Researcher: A methionine lies among the hydrophobic side chains on a helical face of our target, the anti-sigma factor antagonist from Marinactinospora thermotolerans. The binder is a nanobody, and both chains are numbered sequentially, without antibody conventions.

The target sequence is: MHAPCAHDAPLLVPAPVEIDMDVADEFGRHLTEAIAAGPRRVIVDMTRTVFCDSSGISAIMAAFNRIHAGGPLLCLAAPHPRVRRVLTIVGLDLLMPVHADLDEALTG

The starting nanobody is: QVQLVESGGALVQPGGSLRLSCAASGFTSRPLLERWYRQAPGKEREWVAGMIVFMGFPSYEDSVKGRFTISRDDARNTVYLQMNSLKPEDTAVYYCNVLSRRQYWGQGTQVTVSS

Predicted complex (target, then binder):
């Protein structure tokens, strides 16, 4: 057992401008790879994201569900208000932090 | 007091179908997430499918998309996994998992896909 790694930098995964069926699989693979790399936190940077449909939601959910006990905390950062509304309607904000801006996510 | 009881596991031929059930009891608050995991011999337990209970929103591991469907019967407080087009690679013990204030696990049900 190593000491708790409170000093590990978060791993940032940029989200596409539009997360739809065309890109959701690749985006999901990037999330899965980031989780497997073993940081304490994985931050989905949604600063440029203006659209996210059910396939994008499913990709985020699949990544979340692959996290084992002791694995990374998955966080979403800076979603556009329309995207944040979708995240809230489906309940992802009940499962993972959704930060209003990237600075808040990075300091957490 | 919380109990999760899986059922429906069986021996089936490739291409066949099974429906697994997970009957839940003893919860005092509504769960956030209901999930199915599986563990093949010599392998780590892996996530298969999950559902956000509040919205009924499903998600699936890539290898089962289009073949498996997770669903819920609110009246019976039961979660199902419909498994179609079964392959030998799907052979595993399948576990129900519920996340509320903490994680709860069932004891598992064996699915065997073999000629």
């Amino acid at each position: 057992m190593h000491a708790p790694c409170a000093h590990d930098a978060p791993l940032l995964v940029p989200a596409p401008v539009e997360i739809d069926m065309d890109v959701a699989d690749e985006f999901g693979r990037h999330l899965t790879e980031a989780i497997a790399a073993g940081p304490r936190r994985v931050i989905v940077d949604m600063t440029r994201t203006v659209f996210c449909d059910s396939s994008g939601i499913s990709a985020i959910m699949a990544a979340f569900n692959r996290i084992h006990a002791g694995g990374p905390l998955l966080c979403l950062a800076a979603p556009h208000p329309r995207v944040r509304r979708v995240l809230t309607i489906v309940g992802l904000d009940l499962l993972m932090p959704v930060h209003a801006d990237l600075d808040e996510a990075l300091t957490g | 007091q919380v109990q999760l009881v899986e059922s429906g596991g069986a021996l089936v031929q490739p291409g066949g179908s099974l429906r697994l059930s997970c009957a839940a009891s003893g919860f005092t608050s509504r769960p956030l997430l209901e999930r199915w995991y599986r563990q093949a011999p010599g392998k780590e337990r892996e996530w298969v499918a999950g559902m956000i209970v509040f919205m009924g929103f499903p998600s699936y591991e890539d290898s089962v998309k289009g073949r498996f469907t997770i669903s819920r019967d609110d009246a019976r407080n039961t979660v199902y996994l419909q498994m179609n087009s079964l392959k030998p690679e799907d052979t595993a013990v399948y576990y129900c998992n519920v996340l509320s204030r903490r994680q709860y696990w069932g004891q598992g049900t064996q699915v065997t896909v073999s000629s």

Modeller: All structures and binding effects here are predictions, so experiments might disagree. Initially, the binder's CDR1 leucines, Leu32 and Leu33, touch target Leu95 and Phe64 respectively, while CDR2 covers target Met61 and its neighbours. In the binder's framework, Tyr37 hydrogen-bonds to the backbone of target Asn65, Trp47 rests on Ala62 and Asn65, and Glu61 forms a salt bridge with Arg66. This design is our first template, the best so far, against which a candidate is judged.

Researcher: True or false: I52M/F57D, both in CDR2, would outperform the template.

Modeller: False, it is predicted to underperform badly. In the template, binder Ile52 contacts target Met61 and Leu95, and binder Phe57 contacts Ser54 and Ile57. The candidate has no reliable placement. Burying aspartate's charge could be costly, but either substitution may be responsible.

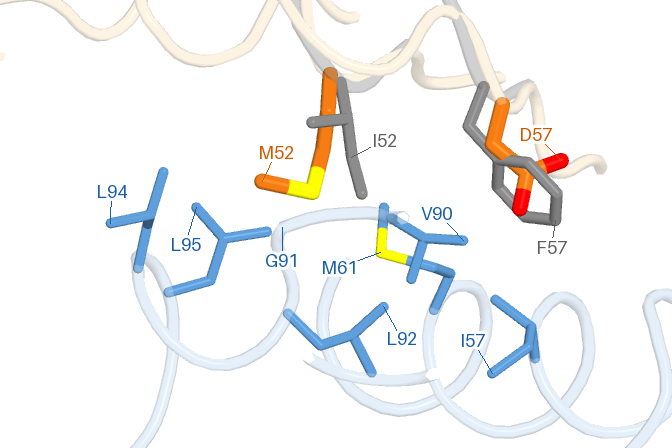
I52M/F57D on the earlier pose near target Ile57, Met61 and Leu95, with old side chains gray, new ones orange and target residues blue. Only one of the repeated predictions is pictured each time, with dashes for its possible hydrogen bonds; the discussion ignores those that don't recur across predictions.

Researcher: Tell me whether S59W, in CDR2, affects binding.

Modeller: It seems to: predicted binding weakens sharply. Binder Ser59 hydrogen-bonds to target Asn65, whereas tryptophan leaves the docking uncertain. Its large ring probably lacks room against the helix.

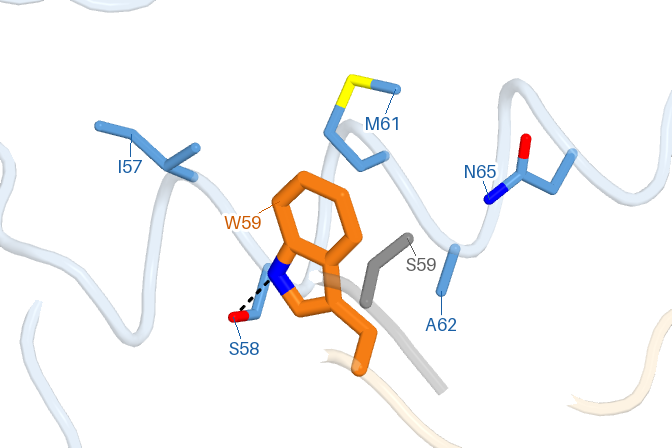
S59W beside target Met61, Ala62 and Asn65.

Researcher: Does L33G/P58I, spanning CDR1 and CDR2, hurt or help?

Modeller: It hurts modelled binding greatly, and no dependable complex emerges. Glycine removes the side chain covering target Phe64. Binder Pro58 only grazes target Ser58, but replacing it could also reshape the loop.

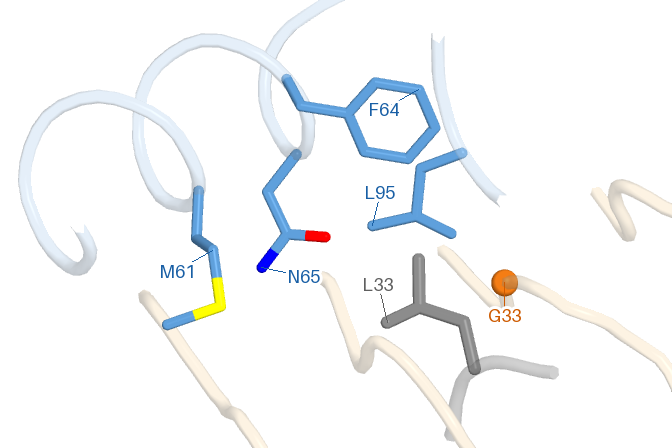
L33G near target Phe64 and Leu95.

Researcher: Is the I52F candidate a tighter or a looser binder?

Modeller: Looser, by prediction. The ring keeps target Leu95 but trades Met61 for Val90 and Gly91. Despite gains elsewhere, including binder Arg35 against target Asn65, binder Met55 loses target Ile89. The bulkier residue seems to fit less well.

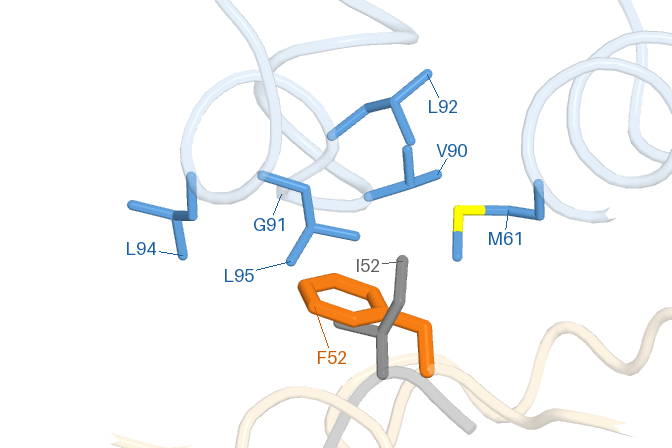
I52F among target Met61, Val90, Gly91 and Leu95.

Researcher: Where does F57V/S59R stand against the template?

Modeller: Far behind in the predictions, without a trustworthy pose. Valine shrinks the cover over target Ile57, and a long, charged arginine replaces the serine bonded to target Asn65. Their effects can't be separated here.

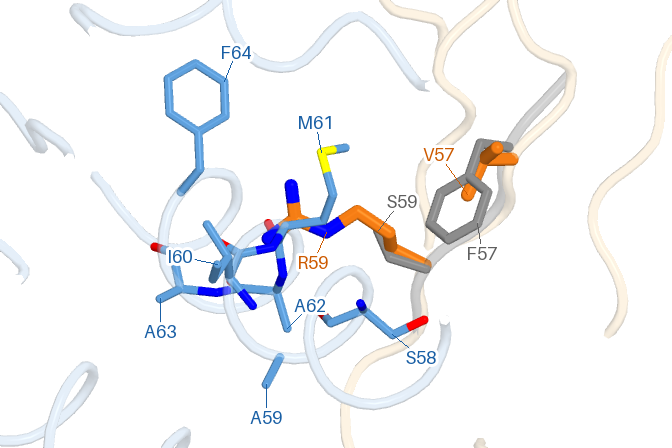
F57V/S59R laid onto the earlier pose, near target Ser58, Met61 and Ala62.

Researcher: Does L32S/I52R leave the target bound more firmly?

Modeller: No, much less firmly, according to the model, which cannot settle on a complex. Both original residues touch target Leu95. A small hydroxyl and a positive charge are plausibly poor replacements on such an oily surface.

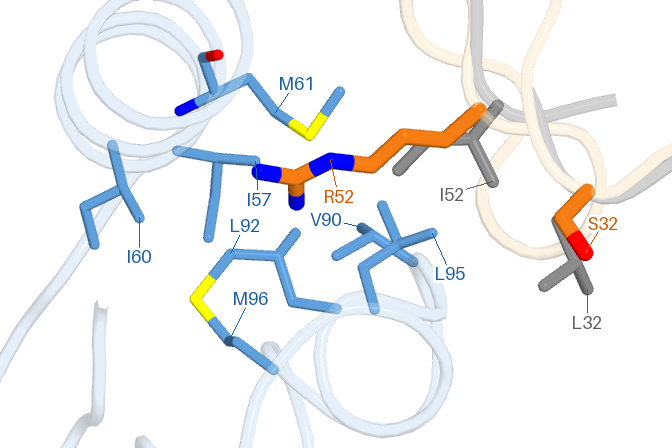
L32S/I52R on the earlier pose, near target Met61 and Leu95.

Researcher: True or false: F54L/M55K, in CDR2, would beat the template.

Modeller: True, it is predicted to, and it becomes the template. Binder Lys55 keeps methionine's contacts with target Ile89 and Val90 and adds Gly91, although binder Ser59 loses its hydrogen bond to target Asn65. Lysine may lay its hydrocarbon stem on the target while its charge stays in water. Neither residue at binder position 54 makes steady contact, but the credit remains shared.

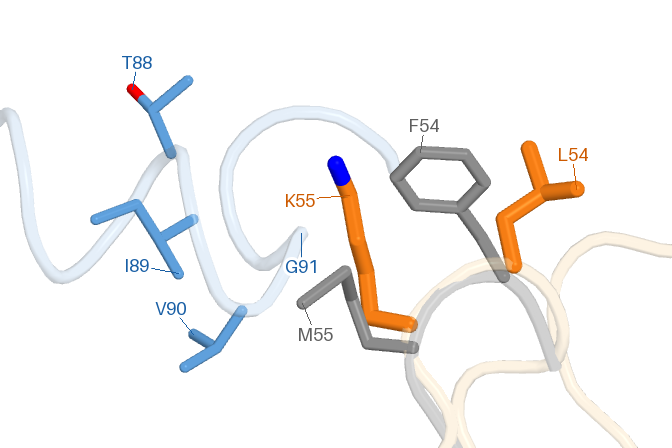
F54L/M55K beside target Ile89, Val90 and Gly91.

Researcher: Does I52F affect binding on this template?

Modeller: It appears to: computed binding falls steeply. Phenylalanine keeps isoleucine's contacts with target Met61, Gly91 and Leu95 and adds Val90 and Leu92, while binder Asp62 gains a salt bridge to target Arg66. Those gains don't explain the decline, though the ring may crowd the site.

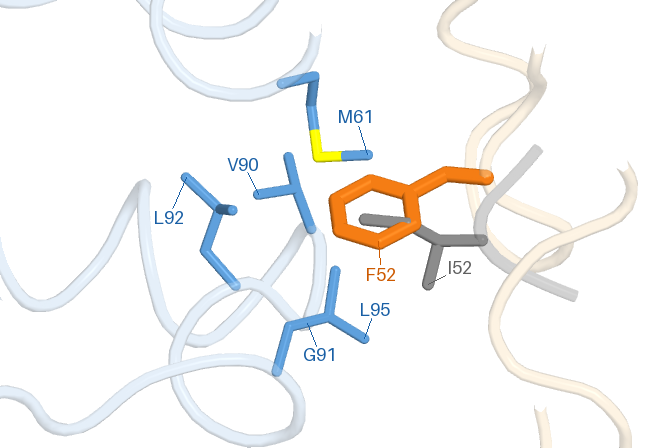
I52F among target Met61, Val90, Leu92 and Leu95.

Researcher: Say whether I52V/F57V hurts or helps.

Modeller: Neither: predicted binding is about the same, so the template stays. Binder Val52 keeps only target Met61, binder Val57 holds Ile57 and Val90 but drops Ser58, and binder Leu33 loses Leu95. New hydrogen bonds may compensate, from the binder's Pro58 backbone to target Ser58 and from its Ser59 to target Asn65.

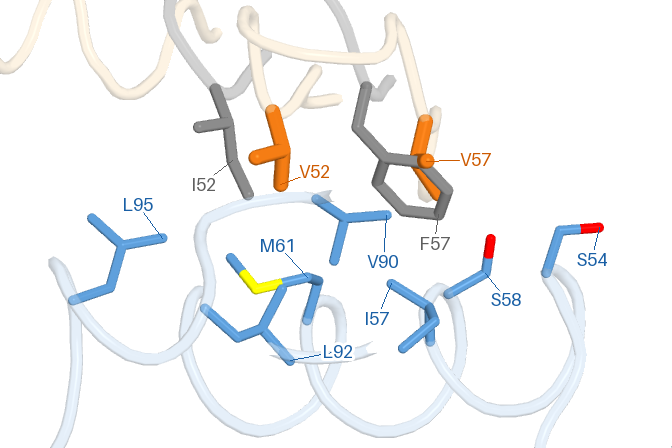
I52V/F57V near target Ile57, Ser58, Met61 and Val90.

Researcher: Is Q103D, in CDR3, tighter or looser?

Modeller: Much looser in the model, with no convincing pose. Binder Gln103 has no steady target contact, so the contacts offer no explanation.

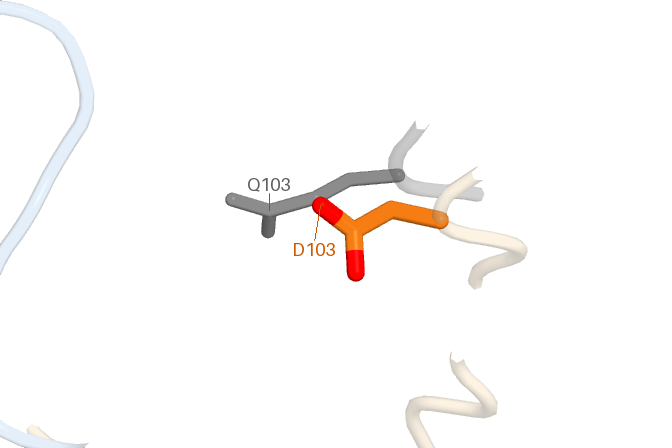
Q103D, with no target residue close enough to draw.

Researcher: Where does L33T/I52M stand?

Modeller: Far behind the template, as computed, and its placement is unresolved. Smaller, polar threonine replaces the leucine touching target Phe64 and Leu95, while flexible methionine replaces the isoleucine on target Met61. Either could loosen the hydrophobic core.

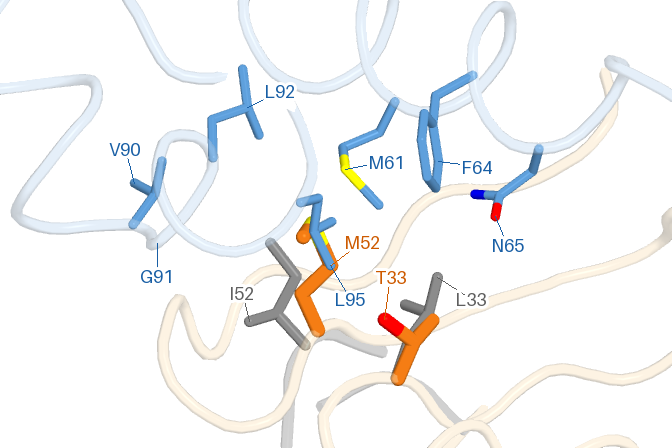
L33T/I52M on the earlier pose, near target Met61, Phe64 and Leu95.

Researcher: Does I52L/L99E hold the target more firmly?

Modeller: No, it is expected to hold far less firmly, and its docking is uncertain. Leucine moves the branch point of the side chain facing target Met61. In CDR3, binder Leu99 brushes target Phe64 and Leu95, which would be unwelcoming neighbours for glutamate.

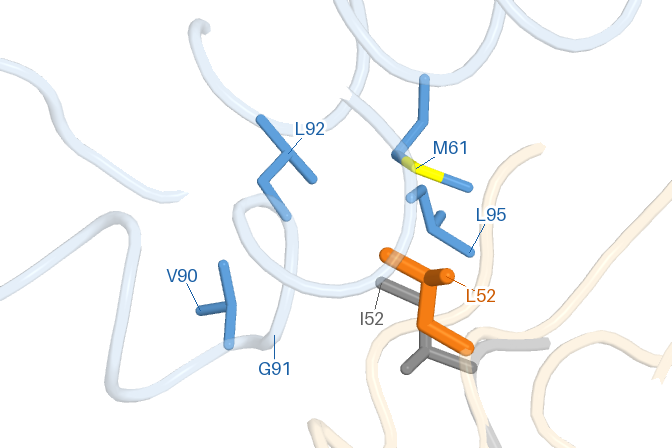
I52L on the earlier pose, near target Met61, Gly91 and Leu95.

Researcher: True or false: L33I/S59L would outperform the template.

Modeller: False, it is predicted to underperform. Binder Ile33 keeps target Leu95 but loses Phe64, while binder Leu59 adds Val90 to serine's Met61 contact. The binder shifts: its Leu54 reaches target Leu94 and its Lys65 hydrogen-bonds to Ser58, but its Ile52, Lys55 and Phe57 lose target Met61, Ile89 and Ile57 respectively. The losses apparently outweigh the gains.

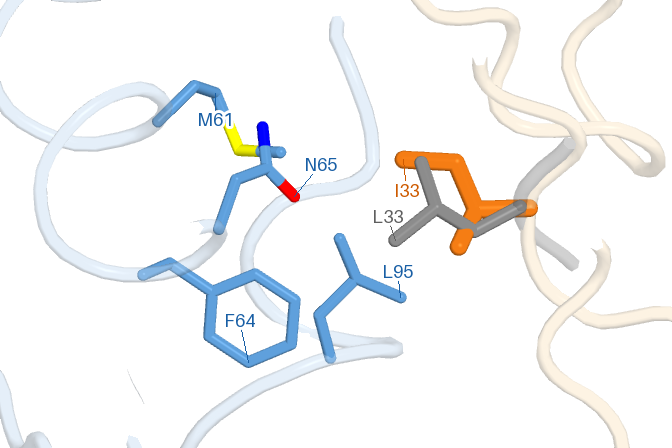
L33I near target Phe64 and Leu95.

Researcher: Tell me whether L33Q/L99Y affects binding.

Modeller: It seems to: predicted binding drops heavily, leaving no credible pose. Both binder leucines face target Phe64 and Leu95, where a polar amide or a bulky phenol might fit poorly.

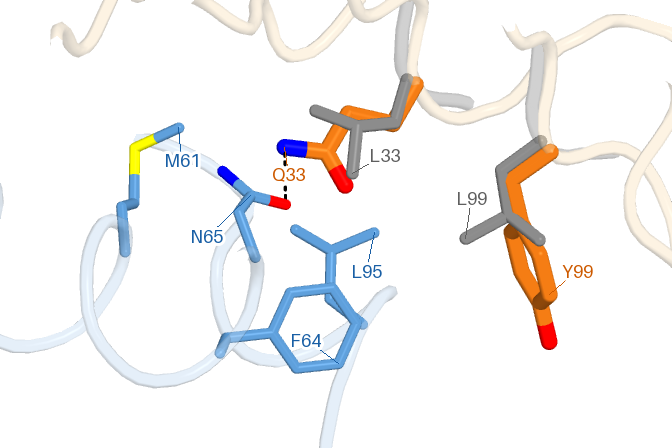
L33Q/L99Y beside target Phe64 and Leu95.

Researcher: Does F57Y hurt or help?

Modeller: It helps predicted binding and joins the template. Binder Tyr57 keeps target Ile57 and Val90 but releases Ser58. Nearby, binder Leu54 gains target Leu94 and binder Lys55 loses Ile89. The hydroxyl has no evident hydrogen-bond partner on the target, so the benefit may come from the loop settling differently.

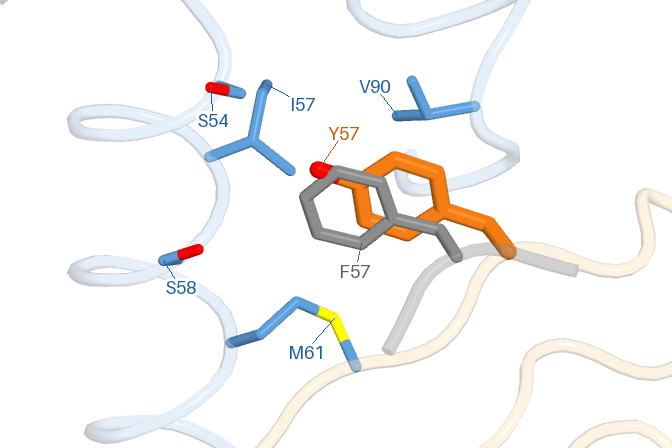
F57Y near target Ile57, Ser58 and Val90.

Researcher: Is the K55I candidate tighter or looser?

Modeller: Far looser, by prediction. Binder Lys55 lies along target Val90 and Gly91, whereas isoleucine yields no reliable complex. Methionine and lysine are both long and unbranched, so a short, branched side chain may be the wrong shape here.

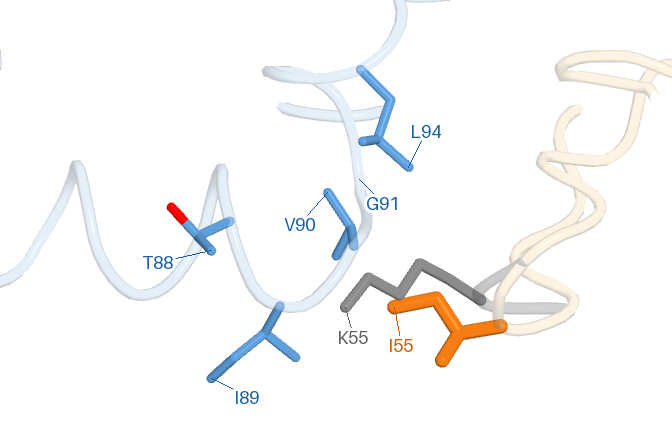
K55I on the earlier pose, near target Val90, Gly91 and Leu94.

Researcher: Where does G56N/R101K, in CDR2 and CDR3, stand?

Modeller: Ahead in the predictions, so both substitutions enter the template. Neither position touches the target steadily before or after, which leaves the gain unexplained by contacts.

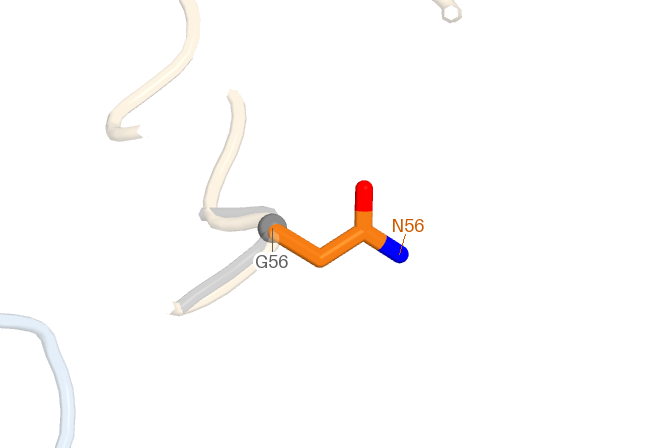
G56N, with no target residue near enough to draw.

Researcher: Does I52L/K55I leave the target bound more firmly?

Modeller: No, far less firmly in the model. Both positions lose target Gly91, with binder Leu52 also losing Leu95 and binder Ile55 losing Leu94. The pose shifts, bringing binder Leu32 onto target Leu94 and binder Leu33 onto Met61. It also breaks binder Tyr37's hydrogen bond to target Asn65, and pulls binder Leu54 off Leu94 and Tyr57 off Ile57. Staying hydrophobic seems insufficient without the matching shape.

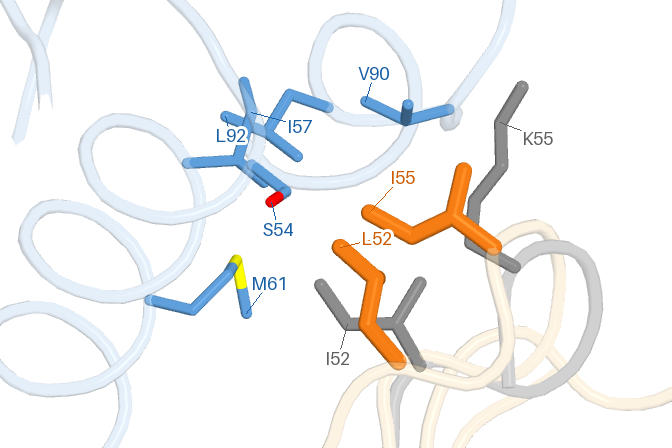
I52L/K55I near target Met61 and Val90, with the old binder laid onto the new pose.

Researcher: True or false: L33Q alone would outperform the template.

Modeller: False, it is predicted to fall far short. Binder Leu33 sits against target Phe64 and Leu95, but glutamine only skims them and Leu73, and the binder docks differently. This isolated substitution suggests that the position needs a nonpolar side chain.

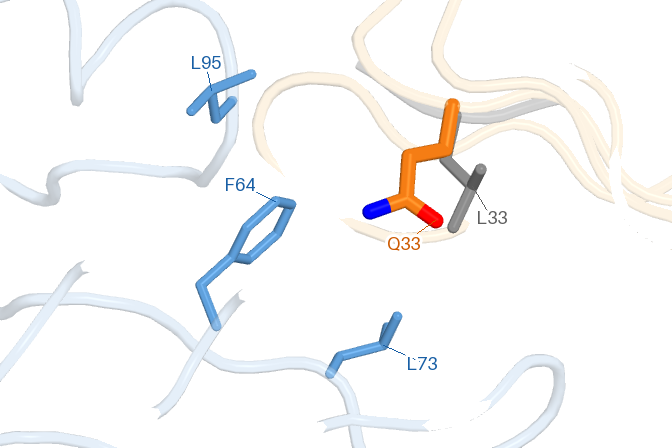
L33Q near target Phe64, Leu73 and Leu95, with the old binder laid onto the new pose.

Researcher: Which design is best overall?

Modeller: The one carrying F54L/M55K/G56N/F57Y/R101K. It is predicted to bind far better than the starting design, with a confidently modelled interface.

Its sequence is: QVQLVESGGALVQPGGSLRLSCAASGFTSRPLLERWYRQAPGKEREWVAGMIVLKNYPSYEDSVKGRFTISRDDARNTVYLQMNSLKPEDTAVYYCNVLSKRQYWGQGTQVTVSS

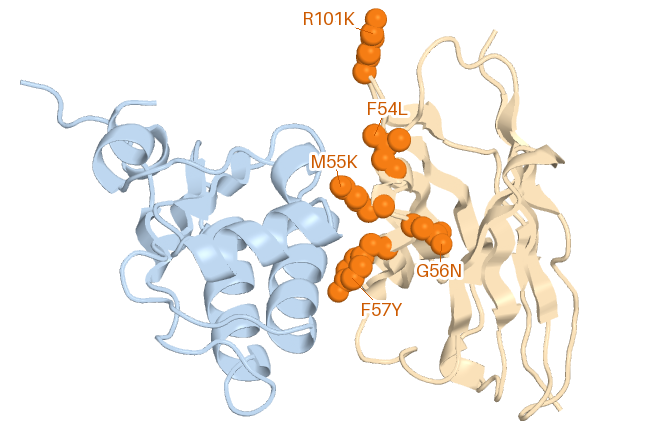
The final complex, with the target pale blue, the binder pale orange and side chains that differ from the start as orange spheres.

Researcher: What does this target want from a binder?

Modeller: The predictions favor closely fitted hydrophobic side chains at the centre. Binder Leu33 and Leu99 cover target Phe64, and binder Ile52 meets Met61, Gly91 and Leu95. Valine ties at position 52 when paired with F57V, while phenylalanine fares worse. The rest of CDR2 is best served by tyrosine at 57 against target Ile57 and Val90, a long, unbranched lysine at 55 along Val90, Gly91 and Leu94, leucine at 54 beside Leu94, and a small serine at 59 against Met61.

At the polar edge, the favored design has binder Arg35 and Tyr37 hydrogen-bonding to target Asn65, Trp47 resting on Ala62 and Asn65, and Glu61 pairing with Arg66, though none of these is varied. Binder Asp62 remains near the like charge of target Asp25, a possible liability.

The predictions argue against polarity at binder position 33, bulk at 52 or 59, isoleucine at 55 and aspartate at 103. They also discourage choosing a substitution just because it touches more of the target.